# Fitting an antibody to p53 and DNA damage-regulated protein 1

How can a binder cover nonpolar side chains while satisfying the charges and backbone groups scattered among them? That is the problem at this site on p53 and DNA damage-regulated protein 1 from Calanoida, where helix, loop and strands meet. All binding outcomes and structures described here come from computational prediction, not measurement.

Target sequence: MESNEVLLLLQGLETAGEKVLTIRQEVVDLDRRRNSNREAIRSLKNMSKVKDMSSEKVWIAVGNTFLHIPFTLAEERLEQDQKALDISINKLRSRLKDRVNDLRDIEGKKELQGFGLKALDRHELEMVHQTIQSNIPQTKKFDANQF

Starting antibody Fv: VH: QVQLVQSGAEVKKPGSSVKVSCKASGGSISNLAISWVRQAPGQGLEWMGWILQIFGLTNYAQKFQGRVIITADESSNTAYMELNSLKSEDTAVYYCAKADYYKSGNIIRPLRGGFDIWGQGTMVTVSS VL: DIVLTQTPLSLPVSLGDQASISCRSSQSLVSSSALDRFHWYLQKPGQSPKLLIYKVSNRASGVPDRFSGSGSGTDFTLKISRVEAEDLGVYFCSQDTPDDKVTFGAGTKLELK

Backbone model:
Amino acid sequence: MESNEVLLLLQGLETAGEKVLTIRQEVVDLDRRRNSNREAIRSLKNMSKVKDMSSEKVWIAVGNTFLHIPFTLAEERLEQDQKALDISINKLRSRLKDRVNDLRDIEGKKELQGFGLKALDRHELEMVHQTIQSNIPQTKKFDANQF
Amino acid sequence: QVQLVQSGAEVKKPGSSVKVSCKASGGSISNLAISWVRQAPGQGLEWMGWILQIFGLTNYAQKFQGRVIITADESSNTAYMELNSLKSEDTAVYYCAKADYYKSGNIIRPLRGGFDIWGQGTMVTVSS
Amino acid sequence: DIVLTQTPLSLPVSLGDQASISCRSSQSLVSSSALDRFHWYLQKPGQSPKLLIYKVSNRASGVPDRFSGSGSGTDFTLKISRVEAEDLGVYFCSQDTPDDKVTFGAGTKLELK
């Protein structure tokens, strides 16, 4: 009875935490692309200051695809991708805020139930997380055991 | 110092295929723009195509498009040129050669500065 | 495709002569990015080609200063101020603009009279 309630709470924490980590990784990946695009746009502009590139083609990575396109079109395509990345990163950061709030709500339920997990410290949560793998029984600061 | 060593001479019949290898030492084949250039007896140089394996890019001369396949294998540090549907006109010495490439962010420009290292050449004879 | 036309196709010389080899492009190579893509090679008898001059006028490593390259637009020139026996062979010009596809001139054979 009580162990079923603890199991459901801990599964909820794990699910919410995984969603937060997934979105954070997506933001990191898109930000890396945005930085690479910024470097490429700067390089194209510097090339055009030093050399007449108007008749040249370049190979350019956009996402996971390489394009062999005129120099002038490459700059336009990178700037378009930069705008799309800005929009996507902003949307993901908004979703991240929502998922962090979901996690906080679950942690608040944990404290109201009197498990004392305010602080189930990170060690205790990790111990409980490992225990869910092997059957039951899950952490931050205990709980005594009590729970 | 990069070096390129090619496979030995081959005699082929018309309609068959040949696959010439080009092994790099002193550098990774994946980080080089490798071109294939052929020379018929007593004739000039004819570029066939290049590969830049680190980005999975290939570029072929229009004359050879559809007949030539250029590949590279990082584990053996070797590039390959396969020419299909051989004719007597394909009798030539086949060279591999490397050039540097330029990369800044997402922009790639192969063939920077010309072909500074060449293989020793591979004679391919196509005769009936 | 850009066609490179070399003249002469054969250049008989005596050792110590000056030599001049011309390469004419079917399209004008005036931009600095197009000039960066123009090169000269030397193929000595029985050997692979070797890079001689890159980007119009820059000598490759180990190339003596008796070799010089110049040109722009449609006309490019390789000069040898004093021909030595090791300079004999076939000289090729090349370019790879704008689509990273390479074309070569037909070659100029530098040979003894």
């Amino acid at each position: 009875m009580e162990s079923n309630e603890v199991l459901l709470l801990l599964q909820g924490l794990e699910t919410a935490g995984e969603k937060v980590l997934t979105i954070r990784q997506e933001v990191v990946d898109l930000d890396r692309r945005r930085n690479s695009n910024r470097e490429a746009i700067r390089s194209l502009k510097n090339m055009s200051k030093v050399k007449d590139m108007s008749s040249e083609k370049v190979w350019i990575a956009v996402g996971n695809t390489f394009l062999h396109i005129p120099f002038t079109l490459a700059e336009e395509r990178l700037e378009q991708d930069q705008k799309a990345l800005d929009i996507s990163i902003n949307k993901l950061r908004s979703r991240l805020k929502d998922r962090v709030n979901d996690l906080r709500d679950i942690e608040g339920k944990k404290e109201l139930q009197g498990f004392g997990l305010k602080a189930l410290d990170r060690h205790e949560l990790e111990m409980v997380h490992q225990t869910i793998q092997s059957n039951i029984p899950q952490t931050k600061k205990f709980d005594a055991n009590q729970f | 110092q990069v070096q390129l060593v090619q496979s030995g001479a081959e005699v082929k019949k018309p309609g068959s295929s040949v696959k010439v290898s080009c092994k790099a030492s002193g550098g990774s084949i994946s980080n080089l723009a490798i071109s294939w250039v052929r020379q018929a007896p007593g004739q000039g140089l004819e570029w066939m195509g290049w590969i830049l394996q680190i980005f999975g890019l290939t570029n072929y001369a229009q004359k050879f498009q559809g007949r030539v396949i250029i590949t590279a294998d990082e584990s053996s540090n070797t590039a390959y040129m396969e020419l299909n549907s051989l004719k007597s006109e394909d009798t030539a010495v086949y060279y591999c050669a490397k050039a540097d490439y330029y990369k800044s962010g997402n922009i790639i420009r192969p063939l920077r500065g010309g072909f500074d290292i060449w293989g020793q050449g591979t004679m391919v004879t196509v005769s009936s | 495709d850009i066609v490179l036309t070399q003249t002469p196709l054969s250049l008989p010389v005596s050792l110590g002569d000056q030599a001049s080899i011309s390469c004419r492009s079917s399209q004008s190579l005036v931009s600095s990015s197009a000039l960066d893509r123009f090169h000269w090679y030397l193929q000595k008898p029985g050997q692979s080609p070797k890079l001689l001059i890159y980007k119009v006028s820059n000598r490759a490593s180990g190339v003596p200063d008796r070799f010089s390259g110049s040109g722009s637009g449609t006309d490019f020139t390789l000069k040898i101020s004093r021909v030595e026996a090791e300079d004999l062979g076939v000289y090729f010009c090349s370019q790879d603009t704008p689509d990273d596809k390479v074309t070569f001139g037909a070659g100029t054979k530098l040979e003894l009279k």

Binder residues are marked HC (heavy chain) or LC (light chain), and unmarked residues belong to the target. Numbering runs sequentially along each chain, without an antibody scheme. Each variant is made from the working design, the best so far, and compared with it.

## 1. HC 107 and LC 33

HC isoleucine 107 to asparagine, in CDR-H3, accompanies LC serine 33 to asparagine, in CDR-L1. The starting design cannot be placed reliably on the target, so its contacts are unknown. Does this variant weaken or strengthen the predicted association?

It weakens it, and the starting design stays. Placement remains uncertain, so no contact explains the loss.

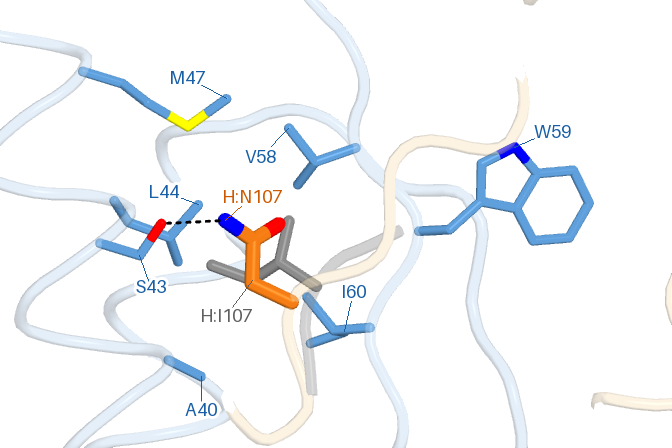
HC isoleucine 107 to asparagine is shown with the old side chain gray, the new one orange and target residues, including Ala40, Leu44, Met47 and Val58, blue. Dashes in these pictures mark polar contacts in a single prediction; the text goes by what most predictions agree on, which may be fewer bonds.

## 2. HC 102 and HC 105

HC tyrosine 102 to arginine and HC glycine 105 to serine both alter CDR-H3, again at residues without known contacts. How is this variant expected to bind compared with the working design?

More tightly, and both edits are kept. The binder now has a defined position, with HC Arg102 against Phe147 and HC Ser105 against Glu39 and Ala40 of the target helix. Serine may steady the loop, but this pair cannot show which edit helps.

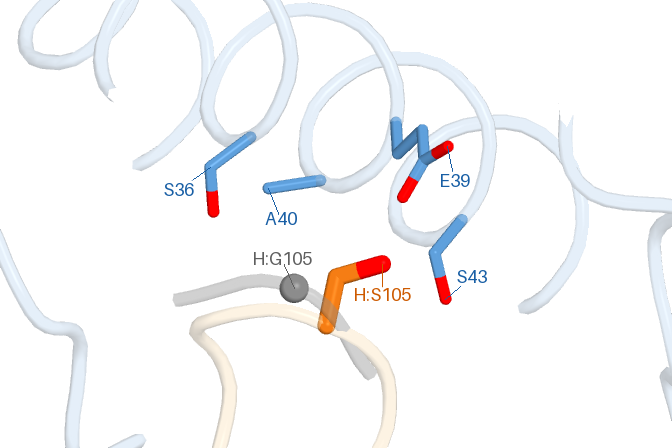
HC glycine 105 to serine appears beside target Ser36, Glu39, Ala40 and Ser43.

## 3. HC 108

The edit is HC isoleucine 108 to valine, in CDR-H3. The isoleucine rests on Phe66 and shares a backbone-to-backbone hydrogen bond with Trp59, both in target strands. Does predicted binding drop?

No, it climbs, and valine joins the working design. Both contacts persist, and LC Ser31 gains a hydrogen bond to the Asp52 backbone. Valine keeps the branched shape that suits strand pairing, and being one carbon smaller may let it settle more comfortably.

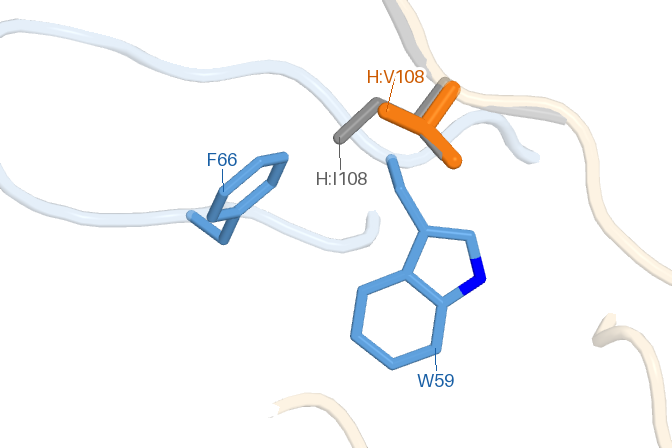
HC isoleucine 108 to valine is drawn with target Trp59 and Phe66.

## 4. HC 102 and HC 109

Within CDR-H3, HC arginine 102 to tyrosine comes with HC arginine 109 to leucine. The first arginine now lacks a consistent partner, while the second lies against Met47. Is this a gain, a loss or neutral for modelled binding?

A gain, and both edits carry forward. HC Tyr102 covers Met47, HC Leu109 meets Val58, and HC Asn106 gains a hydrogen bond to Asn37. Uncharged side chains probably suit this nonpolar patch better, though neither edit is tested alone. The gain comes despite lost CDR-L1 contacts with Asp52, Met53 and Glu56, and despite HC Arg112 and LC Lys55 approaching the similarly charged Lys51.

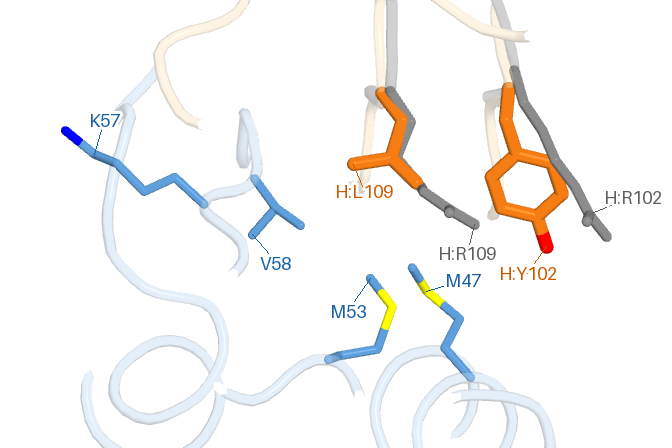
HC arginine 109 to leucine and HC arginine 102 to tyrosine appear with target Met47, Met53, Lys57 and Val58.

## 5. HC 104 and LC 31

This variant combines HC serine 104 to glycine with LC serine 31 to glycine. The first serine, in CDR-H3, hydrogen-bonds to Ser43; the second, in CDR-L1, sits against Asp52. Is the computed association weakened or strengthened?

Neither to any clear degree, so the working design stands. The glycines only graze Lys140 and Asp52, respectively, and HC Ser105 loses its hydrogen bonds to the helix. New bonds from HC Lys103 to Lys140, LC Val30 to Ser55 and LC Ser32 to Asp52 may compensate.

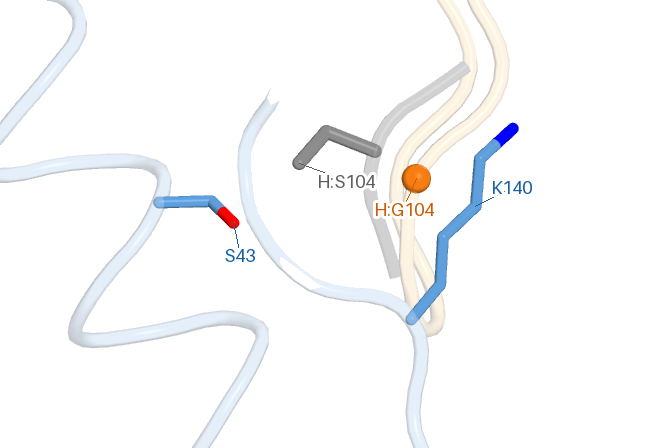
HC serine 104 to glycine is shown with target Ser43 and Lys140.

## 6. HC 59 and HC 104

HC asparagine 59 to methionine replaces a CDR-H2 residue that brushes Trp59, while HC serine 104 to glycine removes the hydroxyl bonded to Ser43. How does predicted binding compare with the working design's?

It is about the same, and neither edit is kept. HC Met59 lies against Trp59, but HC Gly104 has no stable contact, and HC Ser105 and HC Asn106 lose touch with Ala40. The added packing may offset these losses, or both changes may matter little.

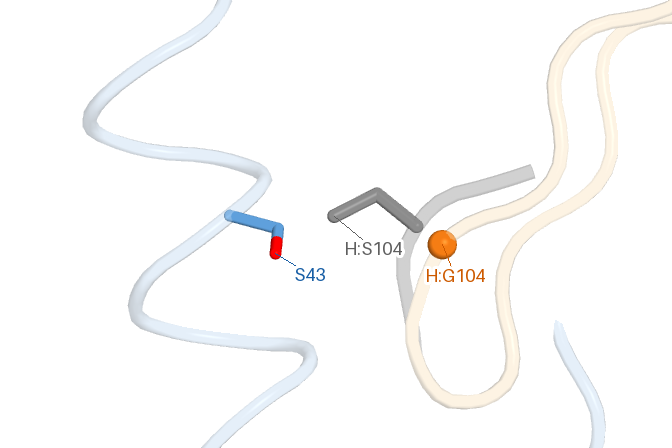
HC serine 104 to glycine appears beside target Ser43.

## 7. LC 31

LC serine 31 to glycine now comes alone, removing the side chain that rests on Asp52. Does modelled binding drop?

No, it holds roughly steady, and the working design keeps serine. Glycine scarcely reaches Asp52, but LC Val30, LC Ser32 and LC Ser33 gain hydrogen bonds to Ser55, Asp52 and Glu56, respectively. CDR-L1 seems to have several comparable ways of meeting this target loop.

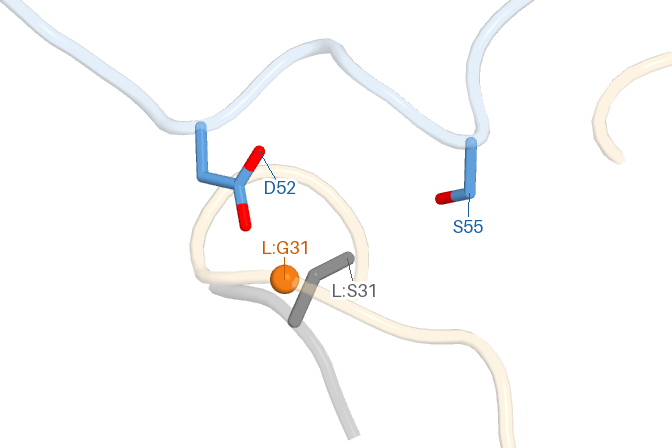
LC serine 31 to glycine is drawn with target Asp52 and Ser55.

## 8. HC 59

HC asparagine 59 to lysine puts a positive charge where the amide skims Trp59. Should the predicted effect on binding be called gain, loss or neutral?

Neutral, and asparagine stays. Lysine makes only glancing contact with His68. With methionine also tolerated, this position probably contributes little.

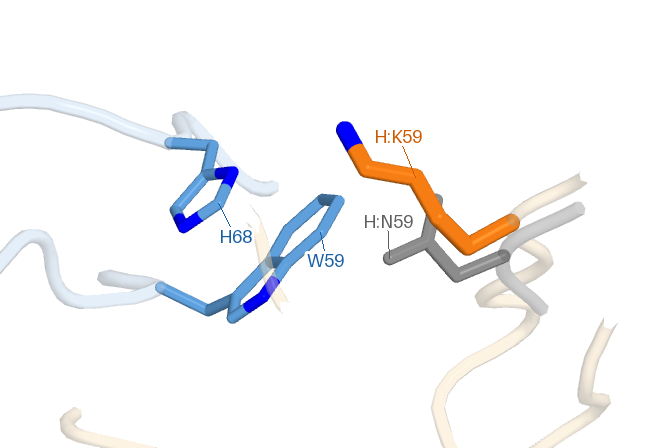
HC asparagine 59 to lysine is shown with target Trp59 and His68.

## 9. HC 105

The edit is HC serine 105 to glycine. The serine fits against Glu39 and Ala40 and hydrogen-bonds to the backbones of Ser36 and Ala40. Does the variant weaken or strengthen the expected association?

It weakens it, so serine remains. Glycine only brushes Glu39, and HC Asn106 loses Ala40, although LC Ser33 gains contact with Lys51. This isolates a benefit from serine. Since its hydrogen bonds vanish in variant 5 without clear cost, packing or reduced loop flexibility may be part of the reason.

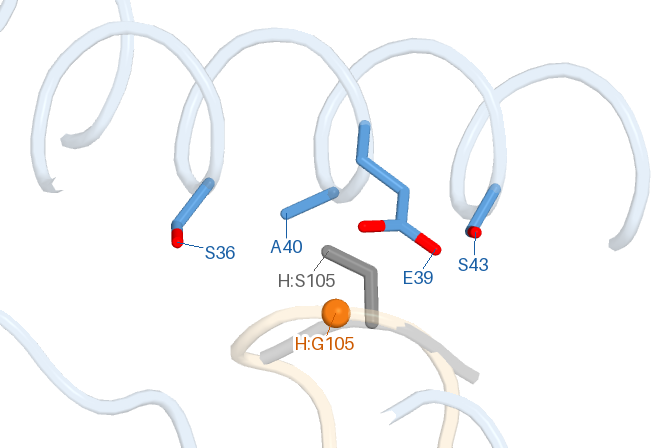
HC serine 105 to glycine appears with target Ser36, Glu39, Ala40 and Ser43.

## 10. HC 108 and HC 109

HC valine 108 to isoleucine accompanies HC leucine 109 to valine. The outgoing valine pairs with the Trp59 backbone and touches Phe66, and the leucine leans on Val58. How is this variant predicted to bind relative to the working design?

More weakly, and both edits are dropped. HC Ile108 preserves its position's contacts, but HC Val109 hardly reaches Met47 or Val58. The like-charge approaches to Lys51 also disappear. Shorter reach at HC 109 is a plausible cause, though variant 3 suggests that isoleucine shares the blame.

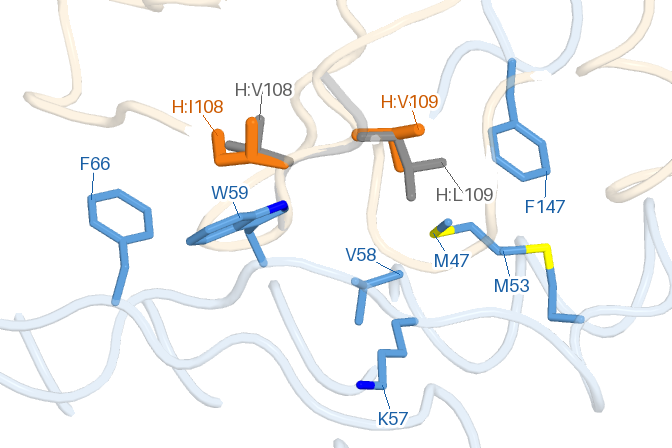
HC valine 108 to isoleucine and HC leucine 109 to valine are drawn among target residues including Met47, Val58, Trp59 and Phe66.

## 11. HC 102 and LC 36

HC tyrosine 102 to aspartate is paired with LC aspartate 36 to serine, in CDR-L1. The tyrosine covers Met47, and LC Asp36 forms a salt bridge with Lys51. Does computed binding drop?

Yes, it drops sharply, and the working design is unchanged. Neither new residue holds a target contact, and contacts gained elsewhere with Trp59, Ser36 and Glu56 do not make up the difference. Losing nonpolar cover and a charge pair together probably explains the fall, but their shares are unknown.

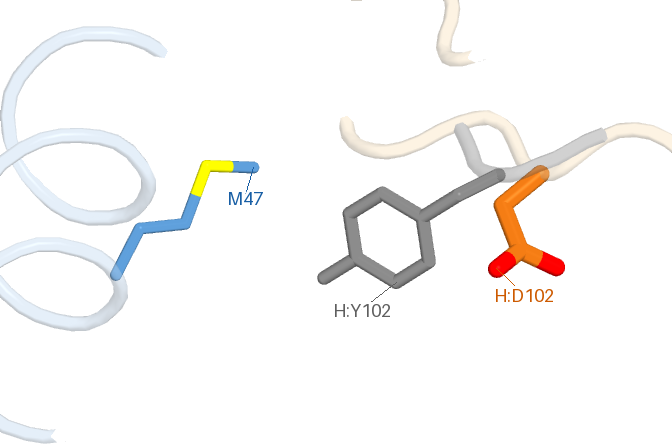
HC tyrosine 102 to aspartate is shown beside target Met47.

## 12. HC 103

HC lysine 103 to tyrosine changes a CDR-H3 residue with no lasting target contact. Is the modelled result for binding a gain, a loss or neutral?

Neutral, so lysine stays. Tyrosine hydrogen-bonds to the Pro137 backbone and rests on Thr139, while other HC residues gain contacts with Pro137 and Lys140. However, HC Ser105 loses its bonds to the helix and HC Asn106 its packing against Ser36. The binder appears to trade one set of contacts for another.

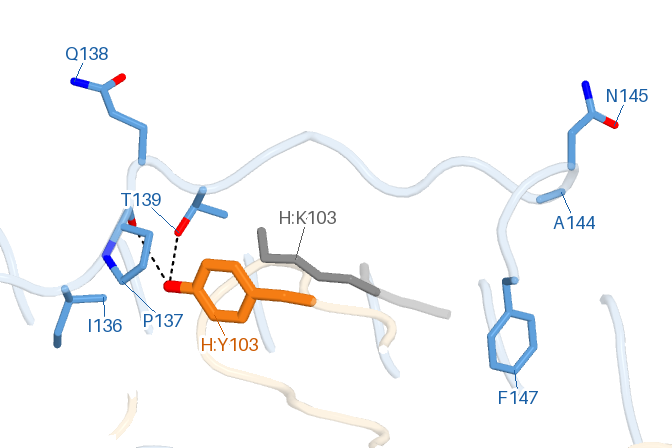
HC lysine 103 to tyrosine appears with target residues including Pro137, Gln138 and Thr139.

## 13. HC 55 and LC 36

HC phenylalanine 55 to histidine alters a CDR-H2 ring lying against Phe66, and LC aspartate 36 to asparagine alters the salt-bridge partner of Lys51. Do they weaken or strengthen the predicted association?

They weaken it, and neither is adopted. Histidine still meets Phe66, but asparagine finds no steady partner, and CDR-L1 loses contacts with Asp52. Together with variant 11, this suggests that the negative charge matters, though the more polar ring may also cost something.

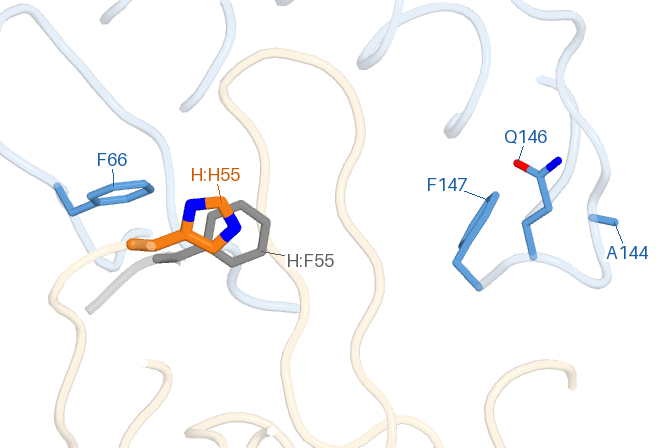
HC phenylalanine 55 to histidine is drawn with target Phe66, Ala144, Gln146 and Phe147.

## 14. HC 54 and HC 106

HC isoleucine 54 to histidine, in CDR-H2, joins HC asparagine 106 to aspartate, in CDR-H3. The isoleucine has no regular contact. The asparagine nestles among Ser36, Ala40 and Ala61 and hydrogen-bonds to Asn37 and the Ala61 backbone. How does expected binding compare with the working design's?

It is weaker, and the edits are set aside. Histidine finds no stable contact either. Aspartate keeps the backbone pairing with Ala61 and bonds to Ser36, but loses the side-chain bonds to Asn37 and Ala61, while HC Ile107 loses Ala40. New CDR-L1 bonds to Asp52 and Glu56 do not compensate. Aspartate lacks the amide's hydrogen-bond donor, a likely cause that this pair does not isolate.

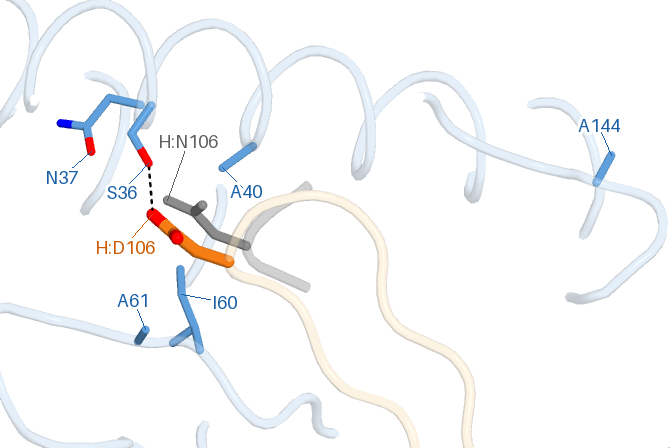
HC asparagine 106 to aspartate is shown with target residues including Ser36, Asn37, Ala40 and Ala61.

## What the target asks of a binder

The best design overall is variant 4, which carries HC glycine 105 to serine, HC isoleucine 108 to valine and HC arginine 109 to leucine. Its interface is confidently modelled, and its predicted binding is far better than the starting design's.

Final sequence: VH: QVQLVQSGAEVKKPGSSVKVSCKASGGSISNLAISWVRQAPGQGLEWMGWILQIFGLTNYAQKFQGRVIITADESSNTAYMELNSLKSEDTAVYYCAKADYYKSSNIVLPLRGGFDIWGQGTMVTVSS VL: DIVLTQTPLSLPVSLGDQASISCRSSQSLVSSSALDRFHWYLQKPGQSPKLLIYKVSNRASGVPDRFSGSGSGTDFTLKISRVEAEDLGVYFCSQDTPDDKVTFGAGTKLELK

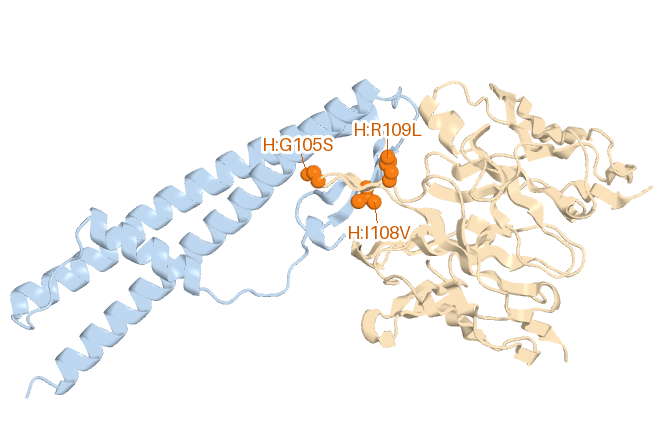
The whole final complex shows the target in pale blue and the binder in pale orange, with side chains that differ from the start as orange spheres.

The predictions favor a CDR-H3 that spans helix and strand. Single edits support serine over glycine at HC 105, against the helix, and valine over isoleucine at HC 108, paired with Trp59. Contacts and paired edits point to an amide at HC 106 and to nonpolar bulk from HC Tyr102, HC Ile107 and HC Leu109 over Leu44, Met47 and Val58.

Around this core, the favored model covers Trp59 and Phe66 with HC Trp50, HC Phe55, HC Leu57 and HC Pro110. It also pairs opposite charges: LC Asp36 with Lys51, LC Arg37 with Glu56 and LC Asp99 with Lys57.

HC 59, HC 103, HC 104 and LC 31 tolerate the replacements tried, so extra contacts alone promise no gain. The predictions disfavor variants that bring charge to the nonpolar patch, shorten HC Leu109, make HC Asn106 acidic or neutralize LC Asp36, although each of these warnings rests on paired edits.